# Side-chain substitutions in a nanobody designed against an IclR family regulator

The target was an IclR family transcriptional regulator from Pseudomonadota.

Target sequence: MLRAFALLELVAGADAPATLEALTRASGLPKPTVYRILRLLIRGGLVQRGAFDKRYGVGPRTSDLALTVQMRSPGRAERHAILARLVAQIGETCNLTMPDGDAVVYLDRVETAAKVRLHMDIGSRVPMHCTASGKLFLAQLPAARVRRILGSGPLKRFTERTITSVDALERELRKIRASGIGADSGEFLDGSVCLAVPVVDARGRLCAAVAVHGPAPRMTLKKGYEFLPAMRHAAAEIAALLAAPH

Starting nanobody, numbered sequentially like the target: EVQLLESGGGEVQPGGSLRLSCAASGFTDDGYSMSWYRQAPGKQREWVSTINTFQIKAYAESVKGRFTISRDNAKNTLYLQMSSLRAEDTAVYYCAADASRLYFSGLDDDDEDAYWGQGTLVTVKP

Modelled complex:
């Protein structure tokens, strides 16, 4: 129904989560009708209602659709070119990643020309607790929410270096909050070193990460930290594409 | 229990400055983004500024260059330094703490809490 979509547009266009009263005024529909349509949109995951403040904002399904549209828009070629320039600058494979539930998904990837390189396919899903991007995404969240996503532990071990205790992971996440840098030295794959920096929208919300991957003898955490200015510049350029109309 | 308490509001001349504070208590960790919102009489509440968990700052276009958000993690206090104030800035200013939302965060968003302060009034005299 076009009325339901019009209400979704009002919710999505608001600067802050909106009250039922505000949506009723803006829509021109009777309050019971607005309430009924909002309940349908909530059931569909398109709108969410704050449990405490009773205000309406976009739901996770709407957020997923909006990011999918942006990531597959005409700007896709531009952001791929940004990653390609980053790879040319630093000599290691770079990825654009996003969270998908409890996993990290690779949205885009440019491989280094170097003979030895790590291979991960676009669309691959990797765990959050032991990857640079995944720990960066988890660090955005309160500890209580992280525990709901990951459970009480132990976390799945992939290598001898994997953090398997939720308490130990929370300590790592606090370090990541302070630095703004996700790091993984052999925690998911032996011999792999990864760093990730956030891509944030115009409101300061994390929507993706730019990550670098490389094999341990060539790639080290120290070397990865030297790439940070280039990685942050690329992340800022990608963020600017997300803000621009297409 | 989480509590947010704003202070620093008051009356000011056009072109003047004010510093708003938001004292936060009851948090068990620092995984919340902190934001300022405002609501002018007869208008909807609007977003003003956010400082996220990585200390990245964002501003609404209407305040960019005039307002500065900052956070003192040792004191659990959020600040909004307002300068070059205009009549249009007259509003009740609200502090908010919210978990950062990932675009694809899934079902766990339903259990997420947002916390709001009571508000502090800023009046810019005509």
């Amino acid at each position: 129904m076009l009325r339901a979509f019009a209400l979704l547009e009002l919710v999505a266009g608001a600067d802050a989560p909106a009250t039922l009263e505000a949506l009723t005024r803006a829509s021109g529909l009777p309050k019971p009708t607005v309430y009924r349509i909002l309940r349908l949109l909530i059931r569909g995951g398109l709108v969410q209602r704050g449990a405490f403040d009773k205000r309406y904002g976009v739901g996770p399904r709407t957020s997923d659709l909006a990011l999918t549209v942006q990531m597959r828009s005409p700007g896709r070629a531009e952001r791929h070119a940004i990653l390609a320039r980053l790879v040319a600058q630093i000599g290691e494979t770079c990825n654009l990643t996003m969270p998908d539930g409890d996993a990290v998904v690779y949205l885009d990837r440019v491989e280094t020309a170097a003979k030895v390189r790590l291979h991960m396919d676009i669309g691959s899903r990797v765990p959050m607790h032991c990857t640079a991007s995944g720990k960066l995404f988890l660090a955005q969240l309160p500890a209580a929410r992280v525990r709901r996503i990951l459970g009480s532990g132990p976390l799945k071990r992939f290598t001898e270096r994997t953090i398997t205790s939720v308490d130990a992971l929370e300590r790592e996440l606090r370090k990541i909050r302070a630095s703004g840098i996700g790091a993984d030295s052999g925690e998911f794959l032996d011999g792999s070193v990864c760093l990730a920096v956030p891509v944030v929208d115009a409101r300061g919300r994390l929507c993706a990460a730019v990550a670098v991957h490389g094999p341990a003898p060539r790639m080290t955490l120290k070397k990865g930290y030297e790439f940070l200015p280039a990685m942050r510049h690329a992340a800022a350029e990608i963020a600017a594409l997300l803000a621009a109309p297409h | 229990e989480v509590q947010l308490l704003e202070s620093g509001g008051g009356e000011v001349q056009p072109g003047g400055s004010l510093r708003l504070s938001c004292a936060a208590s009851g948090f068990t960790d620092d995984g919340y983004s902190m934001s300022w919102y405002r609501q002018a009489p007869g208008k909807q509440r609007e977003w003003v500024s956010t400082i996220n968990t990585f200390q990245i700052k964002a501003y609404a276009e209407s305040v960019k260059g005039r307002f500065t958000i900052s956070r003192d993690n040792a004191k659990n206090t959020l600040y909004l330094q307002m300068s070059s104030l205009r009549a249009e800035d007259t509003a009740v200013y609200y502090c908010a703490a919210d978990a950062s939302r990932l675009y694809f965060s899934g079902l766990d968003d339903d259990d997420e809490d947002a916390y709001w302060g009571q508000g502090t009034l800023v009046t810019v005299k005509p």

Every structure and binding effect described here was computed rather than measured.

## Round 1: G106M

G106M, in CDR3, was expected to leave affinity about the same. Glycine had grazed the target's Pro60, while methionine found no lasting partner. The binder shifted, and its Ser100 lost a hydrogen bond to target Gln140. The starting design remained the running best.

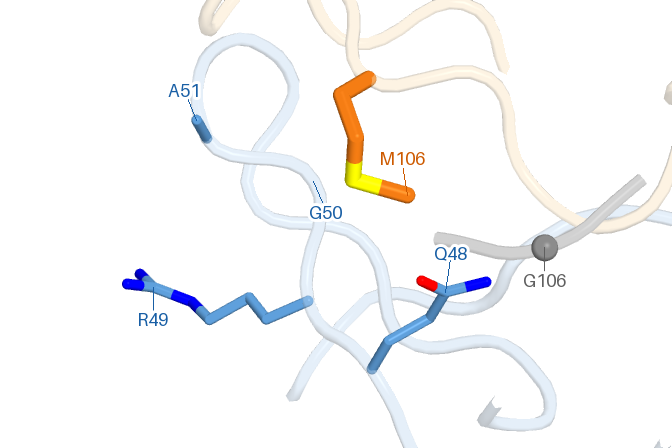
G106M near target Gln48 and Arg49, with the old residue gray, the new one orange and the target blue. These views use one predicted model apiece and draw its polar contacts as dashes; the discussion ignores those that don't recur across predictions.

## Round 2: G31Y

The predicted effect of G31Y, in CDR1, was strongly negative. Glycine had sat just against target Gln140, Leu141, Pro142 and Arg177. With tyrosine the binder could not be placed reliably, perhaps because that spot had no room for a ring.

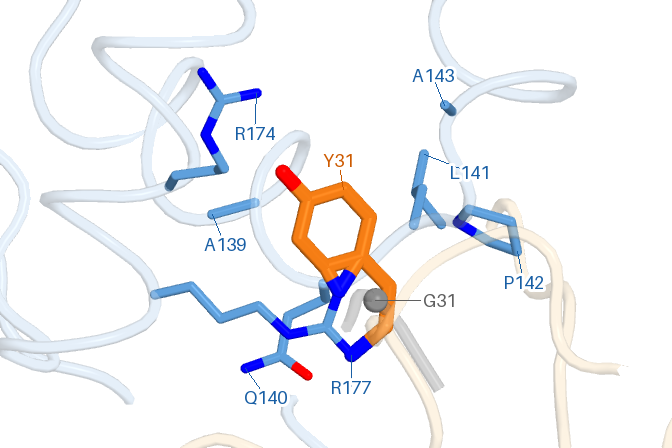
G31Y beside target Gln140, Leu141, Pro142 and Arg177.

## Round 3: Y103L

Y103L, in CDR3, was expected to enhance affinity. Tyrosine had only skimmed target Ser63, Asp64 and Cys207, whereas leucine settled against Asp64 and Cys207. The smaller, branched side chain probably fitted this surface better, and it entered the running best.

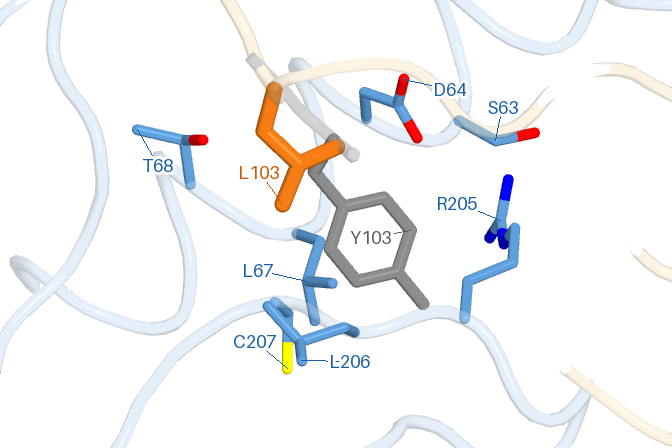
Y103L with target Ser63, Asp64 and Cys207.

## Round 4: Q55N, S100A and L107D

Together, Q55N in CDR2 and S100A and L107D in CDR3 had a positive predicted effect. Position 55 had no stable partner before or after. Alanine gave up serine's hydrogen bond to the target's Gln140 backbone, but still lay against that residue and kept a backbone hydrogen bond to target Arg145. Aspartate lost leucine's packing with target Ile149.

Meanwhile, binder Leu103 gained a hydrogen bond to target Gly101, backbone to backbone. The loop may have seated better, though no single substitution could be credited. All three were carried forward.

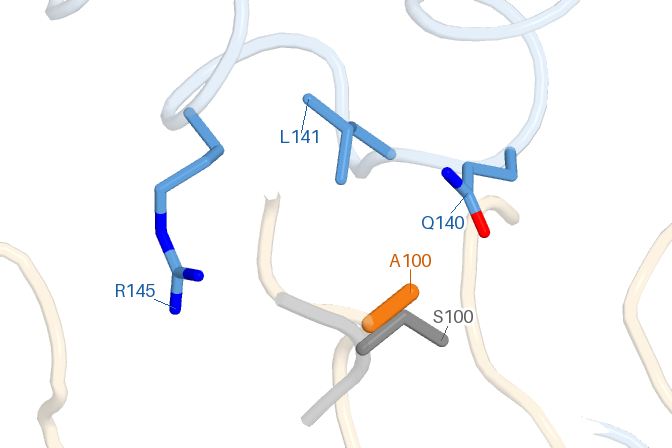
S100A with target Gln140, Leu141 and Arg145.

## Round 5: R101G, F104Y and D108S

The CDR3 combination R101G, F104Y and D108S was expected to reduce affinity. Salt bridges from binder Arg101 to target Asp64 and from binder Asp108 to target Arg148 disappeared. Phenylalanine had rested on target Leu65 and Thr68; in the altered pose, tyrosine merely brushed target Arg203 and Arg205. Lost charge pairing and a more flexible loop were both plausible causes, and the set was dropped.

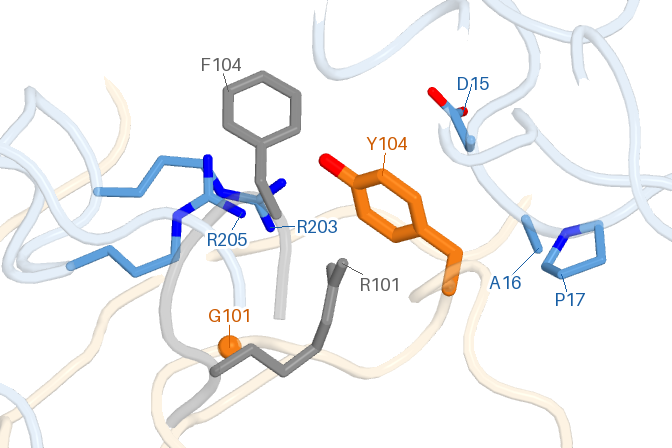
F104Y and R101G with target Pro17, Arg203 and Arg205.

## Round 6: L102Y

For L102Y, in CDR3, the predicted effect was negative. Leucine had occupied a hydrophobic patch formed by target Pro99, Met128, Phe137, Leu141 and Ile149. Tyrosine hydrogen-bonded to the Phe137 backbone there but lost Met128 and Ile149. The binder also moved, breaking its Arg101 salt bridge to target Asp64, which suggested that the longer, polar ring fitted poorly.

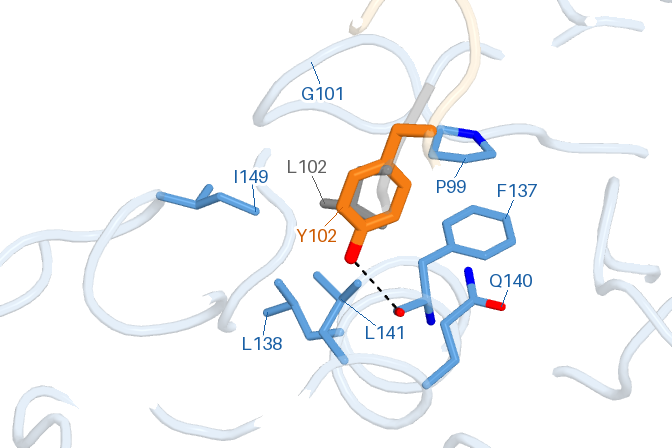
L102Y among target Pro99, Phe137, Leu141 and Ile149.

## Round 7: A58L, A99L and L103R

Combining A58L in CDR2 with A99L and L103R in CDR3 was expected to reduce affinity sharply. The alanines had lain against target Arg203 and Pro142, respectively, and the leucine against target Asp64 and Met98. No dependable pose emerged afterwards. Crowding by the larger side chains was possible, but there were no contacts to confirm it.

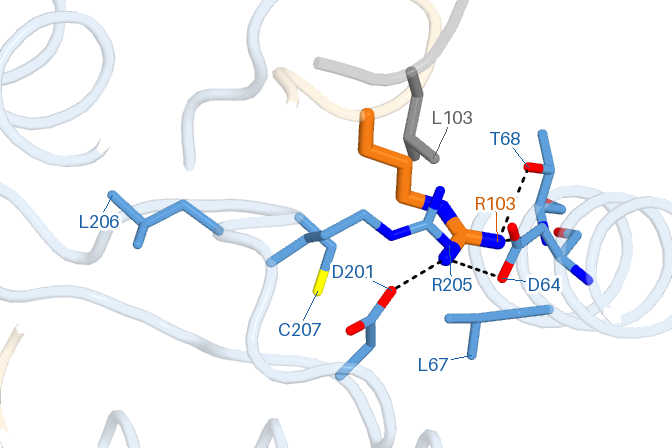
L103R near target Asp64, Leu67 and Arg205.

## Round 8: L102H

L102H had a strongly negative predicted effect. Histidine left the hydrophobic patch that leucine had filled, instead leaning on target Arg205 and hydrogen-bonding to the backbone of target Leu206. As the binder shifted, its Ala100 lost the bond to target Arg145. Like tyrosine, this polar ring seemed ill suited to the greasy site, so leucine stayed.

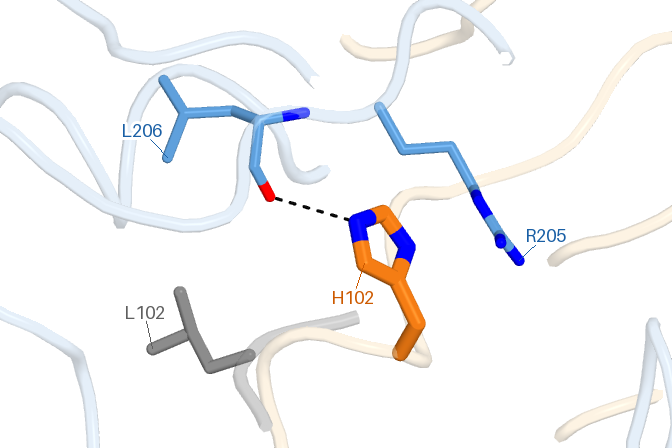
L102H with target Arg205 and Leu206.

## Round 9: D108Y

D108Y, in CDR3, was expected to enhance affinity. Aspartate had formed a salt bridge with target Arg148; tyrosine instead lay against target Pro60 and Arg61 and hydrogen-bonded to target Asp64. Binder Ala99 gained a backbone hydrogen bond to target Arg145, while binder Leu103 lost its bond to target Gly101. Ring packing plus hydrogen bonding probably outweighed the ion pair, and the tyrosine joined the running best.

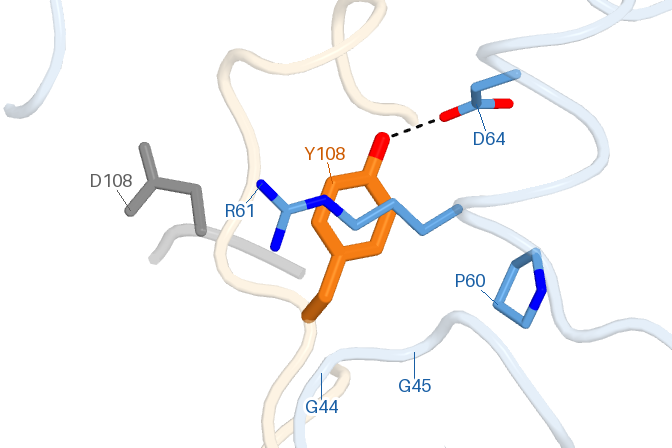
D108Y with target Pro60, Arg61 and Asp64.

## Round 10: D30I, F54W and R101E

The predicted effect of D30I, F54W and R101E, one in each CDR, was strongly negative. Binder Asp30 and Arg101 had formed salt bridges with target Arg177 and Asp64, respectively. The phenylalanine had nestled among target residues including Leu136, Ala139, Pro198 and Leu206. The variant gave no trustworthy pose. Isoleucine could not pair with a charge, tryptophan may have overfilled the pocket, and glutamate may have repelled the target's aspartate.

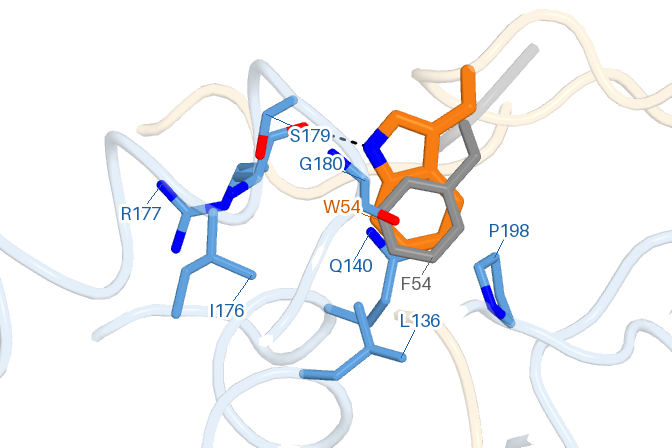
F54W with target Leu136, Gln140, Arg177 and Pro198.

## Round 11: D29P, L102V and L103V

D29P in CDR1, with L102V and L103V in CDR3, was expected to reduce affinity greatly. Proline lost aspartate's contacts with target Pro142 and Ala143, including a hydrogen bond. Binder Val102 hardly reached the hydrophobic patch, and binder Val103 no longer held target Asp64 and Leu67. The pose changed, and the binder's Asp30 and Arg101 salt bridges broke. Valine may have been too short, although proline could also have contributed.

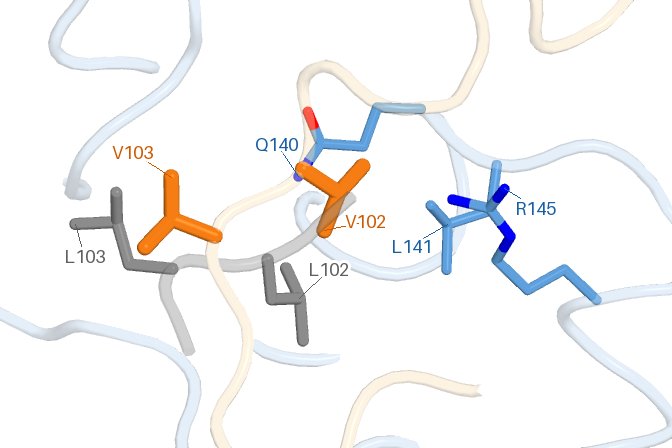
L102V and L103V near target Gln140, Leu141 and Arg145.

## Round 12: N55G, K57I and R101Y

With N55G and K57I in CDR2 and R101Y in CDR3, the predicted effect was strongly negative. Neither CDR2 position engaged the target consistently, before or after. Tyrosine still touched target Asp64 but could not replace arginine's salt bridge, and the backbone bonds from binder Ala99 and Ala100 to target Arg145 were lost. That pointed toward R101Y without isolating it.

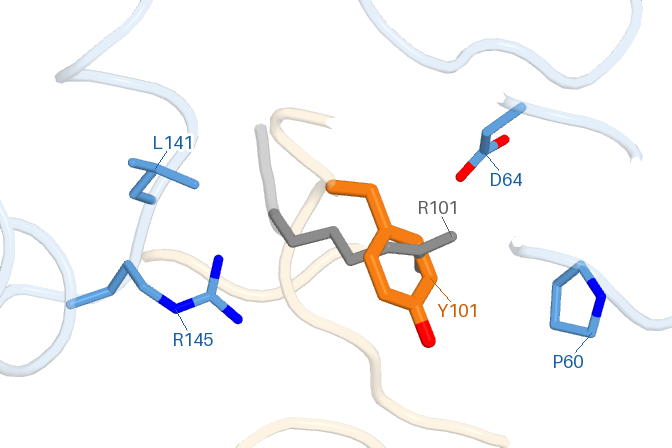
R101Y with target Pro60, Asp64 and Arg145.

## Round 13: F104W

The predicted effect of F104W, in CDR3, was roughly neutral. Phenylalanine had covered target Asp64, Leu65 and Thr68. Tryptophan kept the first two contacts and added hydrogen bonds to target Thr68 and, through its backbone, Asp64. This helical surface apparently accepted either ring, but the extra bonds brought no clear gain, so phenylalanine stayed.

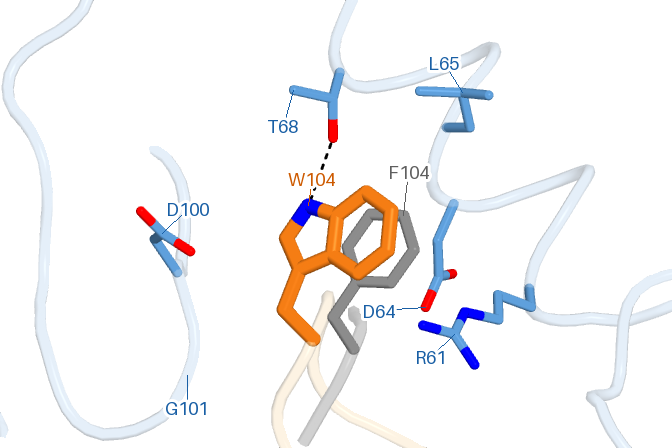
F104W against target Asp64, Leu65 and Thr68.

## Round 14: A58Q, A99L and Y108L

A58Q in CDR2, alongside A99L and Y108L in CDR3, was expected to reduce affinity substantially. Glutamine kept alanine's contact with target Arg203 and bonded to the backbone of target Asp201. Binder Leu99 met target Pro142 but lost the bond to target Arg145. Binder Leu108 only grazed target Gly44 and Arg61, forfeiting tyrosine's packing and hydrogen bond. The CDR3 losses seemed the likelier cause.

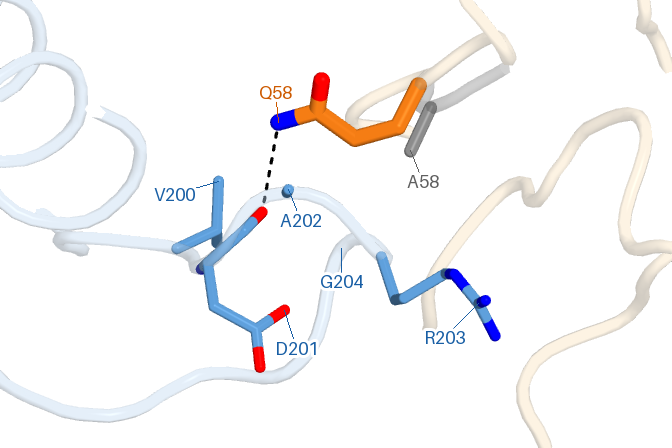
A58Q with target Asp201, Ala202 and Arg203.

## Round 15: D113G

Little change in affinity was expected from D113G, in CDR3. Glycine removed a salt bridge to target Arg145, and binder Arg101 also lost its bridge to target Asp64. The contacts did not explain why these losses were tolerated. The running best was unchanged.

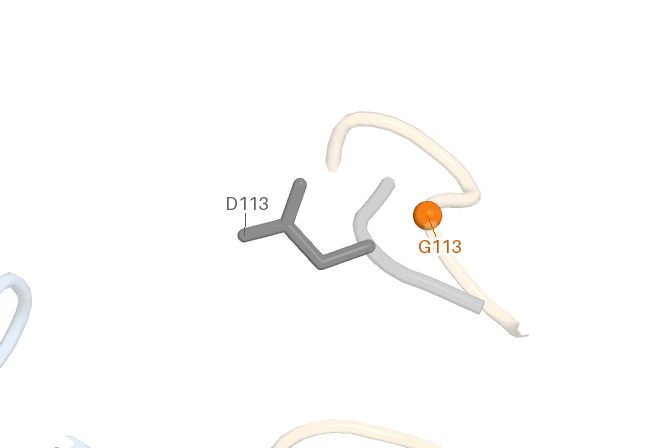
D113G, with no target residue close enough to be drawn.

## The best design and what the predictions favored

The best design, from round 9, carried Q55N, S100A, Y103L, L107D and D108Y. Together they were expected to enhance affinity greatly over the start, and the interface was modelled with confidence.

Final sequence: EVQLLESGGGEVQPGGSLRLSCAASGFTDDGYSMSWYRQAPGKQREWVSTINTFNIKAYAESVKGRFTISRDNAKNTLYLQMSSLRAEDTAVYYCAADAARLLFSGDYDDDEDAYWGQGTLVTVKP

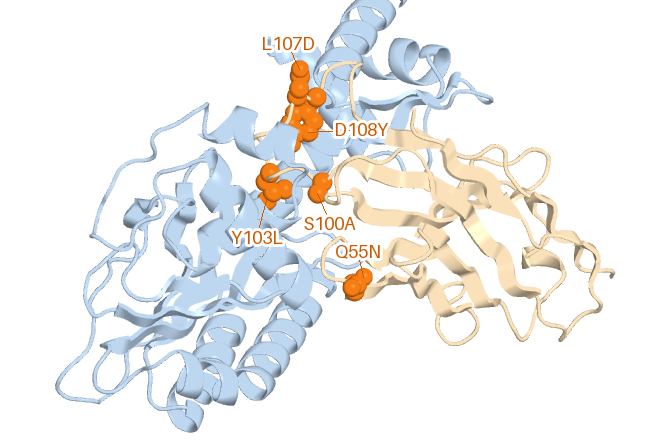
The final complex, with the target pale blue, the binder pale orange and side chains that differ from the start as orange spheres.

The predictions favored a CDR3 with leucine at 102 for the target's hydrophobic patch, and leucine at 103, phenylalanine or tryptophan at 104 and tyrosine at 108 for the helical surface around target Asp64. Single substitutions supported each of these choices.

Combined substitutions gave weaker support for keeping binder Phe54 in its pocket, a small residue at 99, and binder Asp30 and Arg101 opposite complementary charges, although the latter's salt bridge was not always needed. The predictions argued against polar rings at binder position 102, a bulky replacement for binder Gly31 and, less certainly, shortening the leucines at 102 and 103.